Side-chain variants of a minibinder against Cu-Zn superoxide dismutase

The target was Cu-Zn superoxide dismutase from Ceratitis capitata: VVKAVCVINGDVKGTVHFEQQDAKSPVLVTGEVNGLAKGLHGFHVHEFGDNTNGCTSAGPHFNPYGNSHGAPSDLNRHLGDLGNIEASGDGATKVEISDKLITLFGENSIVGRTIVVHADPDDLGKGGHELSKTTGNAGARLGCGVIGICKI

The starting design was an 80-residue minibinder: SRYIRIYREMMRRIKVIAKASPGEQERLLEELVAWMFAQGATLYEVGDMVEDAQPELSPEGKKRLLSVFARFAEALERRQ

Predicted starting complex, target first:
Amino acid sequence: VVKAVCVINGDVKGTVHFEQQDAKSPVLVTGEVNGLAKGLHGFHVHEFGDNTNGCTSAGPHFNPYGNSHGAPSDLNRHLGDLGNIEASGDGATKVEISDKLITLFGENSIVGRTIVVHADPDDLGKGGHELSKTTGNAGARLGCGVIGICKI
Amino acid sequence: SRYIRIYREMMRRIKVIAKASPGEQERLLEELVAWMFAQGATLYEVGDMVEDAQPELSPEGKKRLLSVFARFAEALERRQ
């Protein structure tokens, strides 16, 4: 089993935990994000664990296979395309995701990359917008953090 | 990193372009997006950068930038 953690900082703040039993298991993503307005917010793994220019230095969605942006349920998606988290607007936003495509093992591990929480909904590649197939038109980067290995 | 150098130059030019006349904005945005791809930025990198640049522009400027981006993206998709 591998566990990882991400401390999100910026206009929003939170902590997100990652757990994977083995390389063939889904990754369980759990935690909280505070400060989000009511509604859906894009939630993605971005390629670089580089926060030297705030969240922008984290680069684009993690996309090692060169796919288009999609929903978590799509086969044709960026590896980092975790969809949306939904804020009630009252208190912490709960993160509960089980994803079969991200991994904490091997060459395409998300460890050392960045989680970014966005201002607007991710249209899941289906919004018909000029940015739908690249970013999901998810808007500004409200907070981010590097994913690091944590104690089991 | 190359990503951040391209990003910073893009943001600098966007702020200048935002002050240009509407007629000049289209040409300058085309030159900017073309330059970003010429620096080796991928479609997805440019998409991310364009998303971040939008707040610097008027509603009409945003439409121009998105239109310019869409034309380049469509052209690149056809080559694949």

The site consisted mostly of loops. The binder's first helix lay against target residues N53, T56, S57, G59 and P60, its third helix reached P60, H78, L131, T135 and R141, and its fourth covered H129 to L131. Nothing was measured experimentally; all structures and binding effects were computational predictions.

The first design changed Y to S at position 44, in the third helix, and the model indicated an interface about as strong as before. Tyrosine had rested against target N67, S68, H78 and T134 and hydrogen-bonded to the N67 backbone. Serine made only a hydrogen bond to H78, suggesting that the ring was dispensable. The start remained the running best.

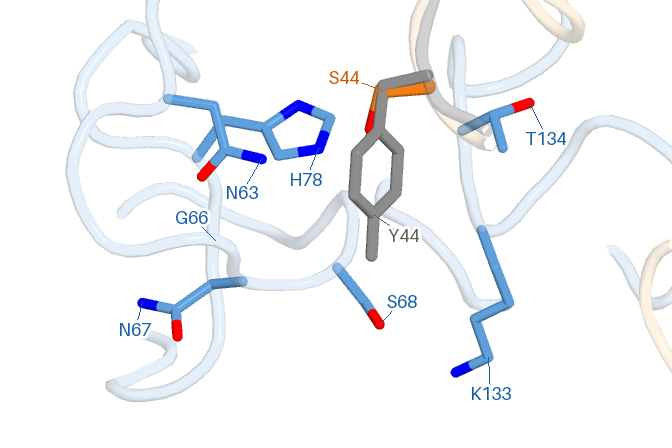
Y to S at position 44 near target N67, H78 and T134, with the old side chain gray, the new one orange and target residues blue. Here and below, any dashes link polar atoms that lie close in one sampled model; a bond that most other predictions lack is treated as absent in the text.

Introduced into the same helix, Q to L at position 54 was a neutral change for predicted binding. Both side chains merely grazed target L131, so the more hydrophobic leucine probably had little surface to bury. It was not kept.

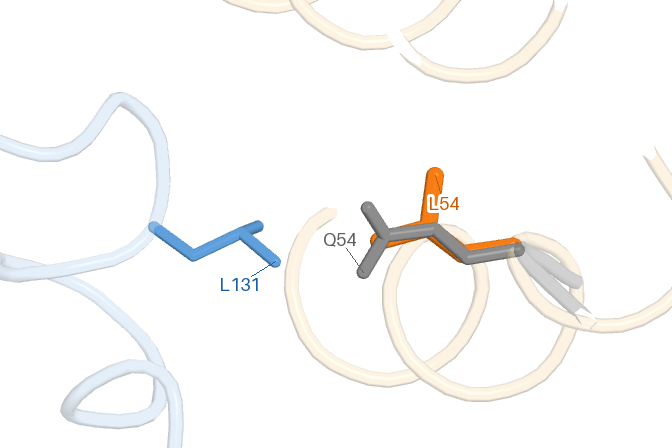
Q to L at position 54, beside target L131.

Taken alone, Y to N at position 3 was predicted to bind far less tightly than the running best, and was discarded. In the first helix, tyrosine had lain against target G59 and P60, whereas asparagine only brushed E47, F48 and P60. Binder I4 also lost contact with target S57. Glycine and proline offer a good seat for an aromatic ring, which a short polar amide presumably could not cover.

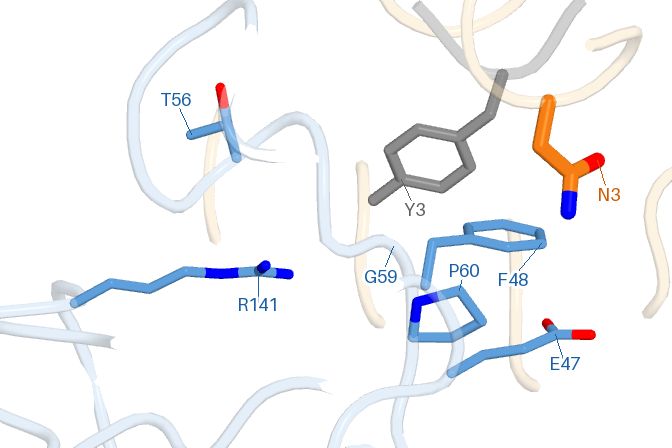
Y to N at position 3, near target F48, G59 and P60.

The mutation of I to M at position 4 was computed to be favorable. Isoleucine, in the first helix, had touched target S57, while the longer, flexible methionine also reached N53 and T56. That wider coverage plausibly explained the gain, and this design became the running best.

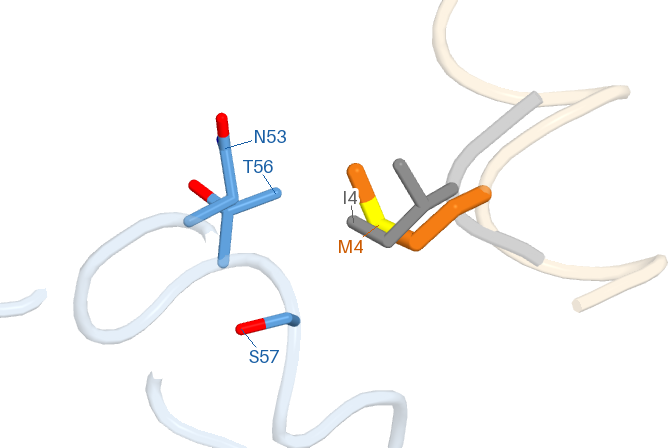
I to M at position 4, with target N53, T56 and S57.

For predicted binding, M to W at position 4 was neutral. Tryptophan retained target N53 and S57 but not T56, while several contacts shifted along the binder's third helix. Reaching N53, as both large residues did, may have mattered more than shape. Methionine stayed.

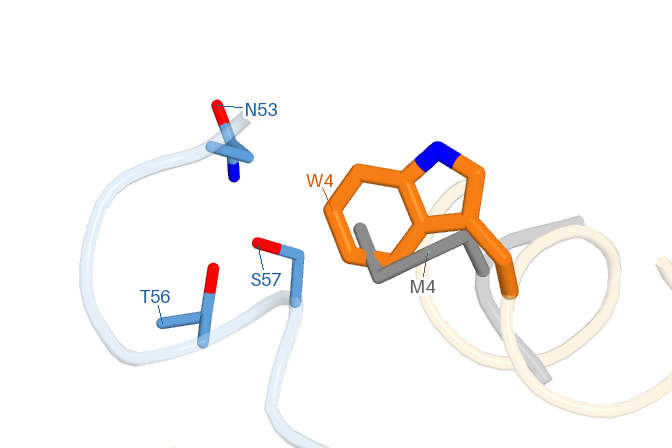
M to W at position 4, with target N53, T56 and S57.

According to the model, Y to D at position 44 strengthened the interface. Aspartate gave up the ring's contacts with target N67, S68 and T134, stayed against H78, and hydrogen-bonded to both N63 and H78. Serine had bonded to H78 without benefit, so engaging N63 was a possible source of the gain. D44 joined M4 in the running best.

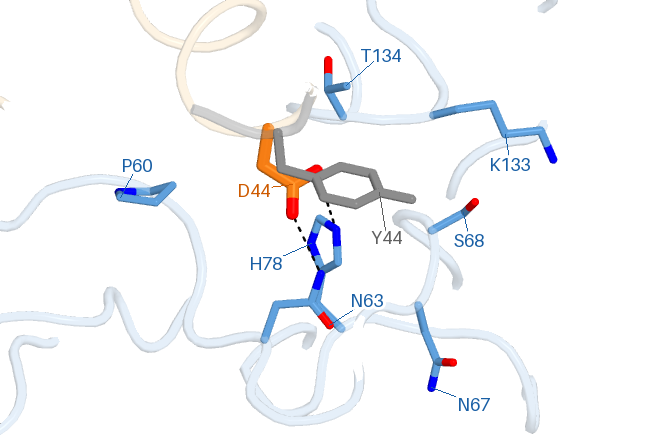
Y to D at position 44, among target N63, N67, H78 and T134.

Introduced into this binder, D to A at position 48 was a slight improvement in predicted binding. This third-helix residue kept its contact with target P60 but lost a salt bridge to R141. Stripping water from a carboxylate is costly, and the bridge may not have repaid that cost. A48 was carried forward.

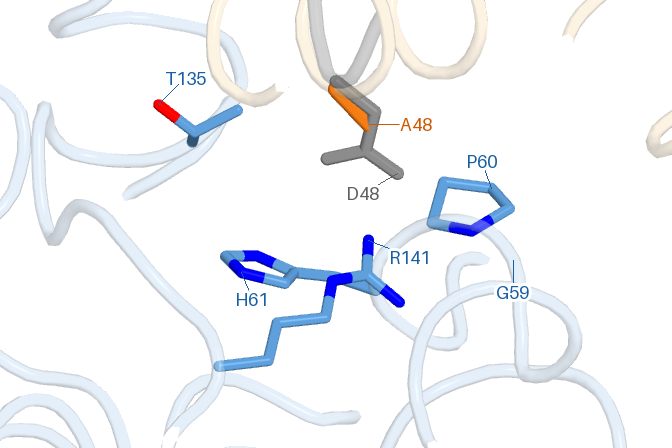
D to A at position 48, near target P60 and R141.

On its own, D to L at position 44 was expected to bind about as tightly as the running best. Leucine replaced the hydrogen bonds with packing against target P60, H61, N63, H78 and T134. Like aspartate, and unlike tyrosine or serine, it engaged N63, suggesting that either polar or nonpolar contact could serve there. D44 was retained.

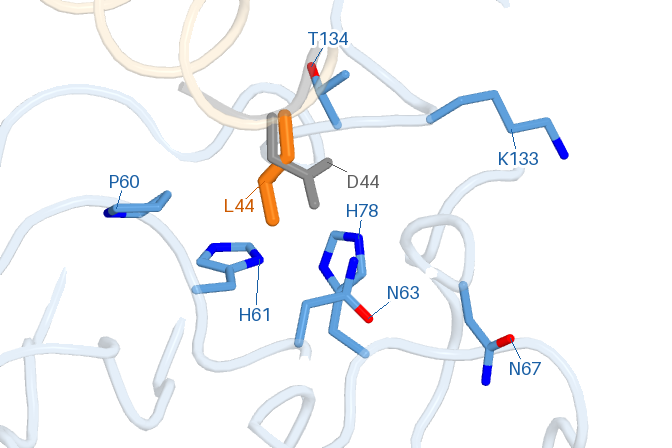
D to L at position 44, among target P60, H61, N63, H78 and T134.

Changing E to Y at position 45, in the third helix, had no appreciable computed effect. Tyrosine preserved the contact with target P60 and removed a negative charge near target E47. Any repulsion between the glutamates was apparently mild, and the running best stood.

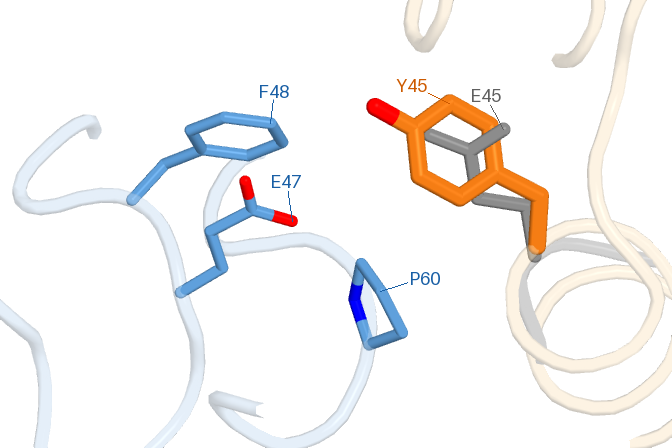
E to Y at position 45, near target E47, F48 and P60.

For modelled binding, A to W at position 48 was detrimental. Alanine had touched only target P60, whereas tryptophan also pressed against H46, H61, H118, T135 and R141. However, binder Y3 lost target P60, and binder E51 lost its hydrogen bond to the target A138 backbone. The bulky indole seemed to gain contacts at the expense of more useful ones, so alanine remained.

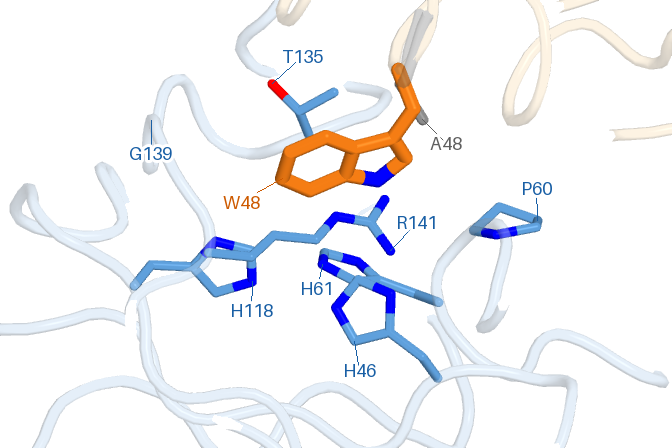
A to W at position 48, among target H46, P60, H61, H118 and R141.

The model indicated that V to Q at position 50 slightly weakened the interface. Both residues met target L131 from the third helix, so the contacts alone did not explain the difference, although a polar amide may suit leucine less well than valine does. Valine was kept.

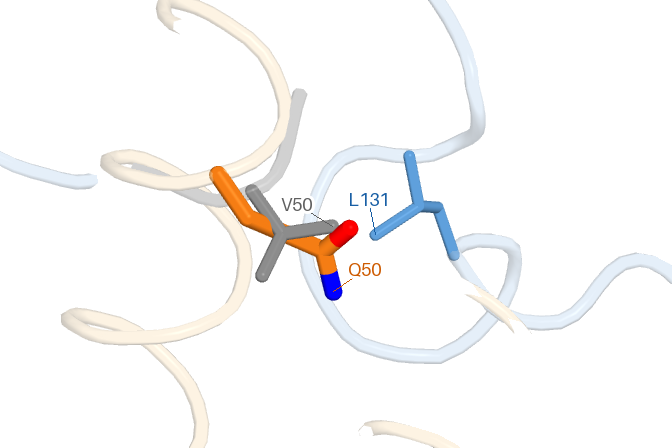
V to Q at position 50, beside target L131.

Placed in the fourth helix, L to H at position 66 was predicted to be a neutral change. Leucine had spanned target H129, E130 and L131, while histidine touched only E130. A salt bridge between binder D52 and target R141 reappeared, but whether it compensated was unclear. The mutation was not adopted.

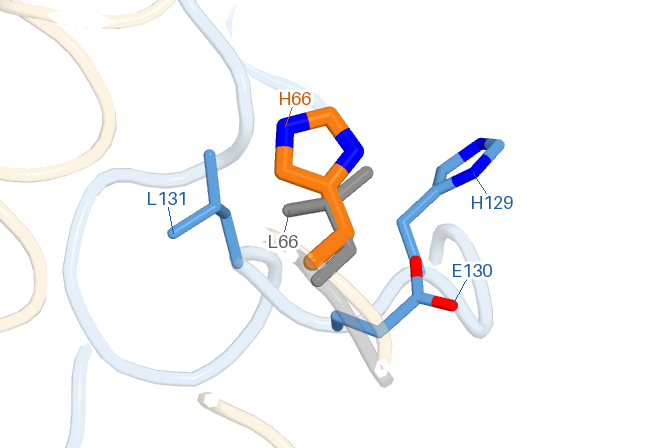
L to H at position 66, with target H129, E130 and L131.

Taken alone, E to F at position 45 was expected to bind about as well as the running best. Phenylalanine, like glutamate, leaned on target P60, and removing the charge near target E47 again brought no clear benefit. E45 stayed.

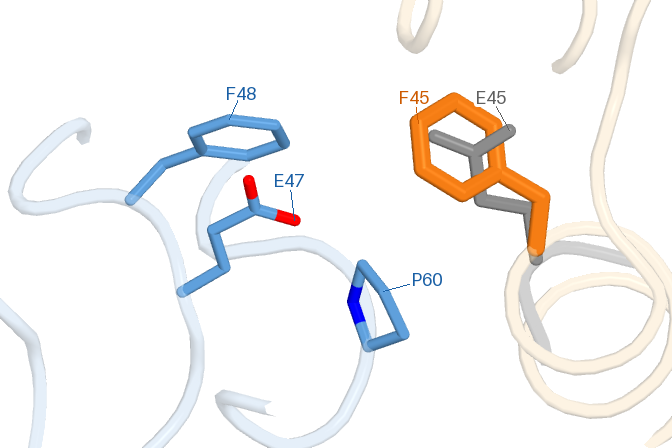
E to F at position 45, near target E47, F48 and P60.

The mutation of D to V at position 52 had essentially no predicted effect and was not kept. Both third-helix side chains only skimmed target T56 and R141. The aspartate's salt bridge to R141 had come and gone across designs without tracking their outcomes, suggesting that it contributed little.

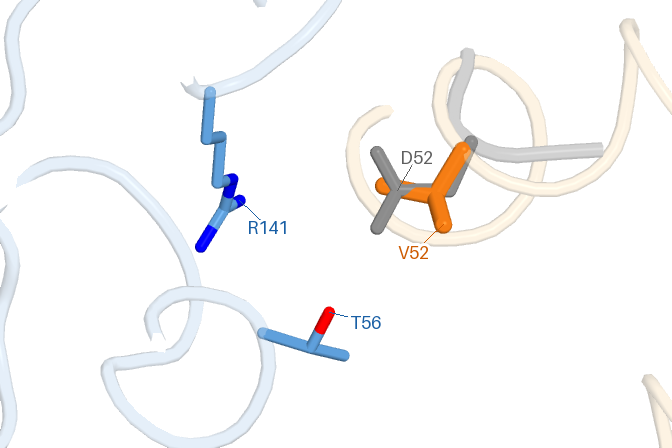
D to V at position 52, near target T56 and R141.

The best design overall combined I to M at position 4, Y to D at position 44 and D to A at position 48. Its predicted binding was far better than that of the start, and its interface was modelled with confidence. Its sequence was: SRYMRIYREMMRRIKVIAKASPGEQERLLEELVAWMFAQGATLDEVGAMVEDAQPELSPEGKKRLLSVFARFAEALERRQ

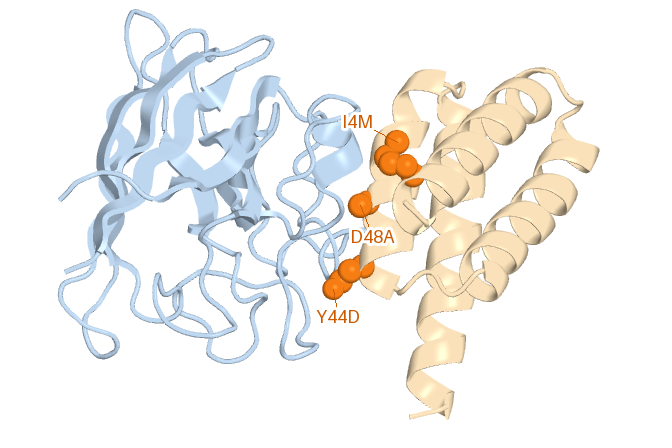
The whole final complex, with the target pale blue, the binder pale orange and side chains that differ from the start as orange spheres.

On the binder's first helix, the predictions favored tyrosine at position 3, over target F48, G59 and P60, and a large hydrophobic residue at position 4, reaching target N53 and S57. On the third, they favored aspartate or leucine at position 44, against target N63 and H78, a small residue at 48, beside target P60, and, slightly, nonpolar valine at 50, on target L131. Binder E51 hydrogen-bonded to target T135 and the backbone of A138 and G139, while binder F69 and A70 covered target E130, but these positions were never varied.

The substitutions tried at binder positions 45, 52, 54 and 66 made little difference. The predictions argued most strongly against replacing the ring at position 3 with a short polar side chain, then against bulk at 48, and mildly against a polar residue at 50.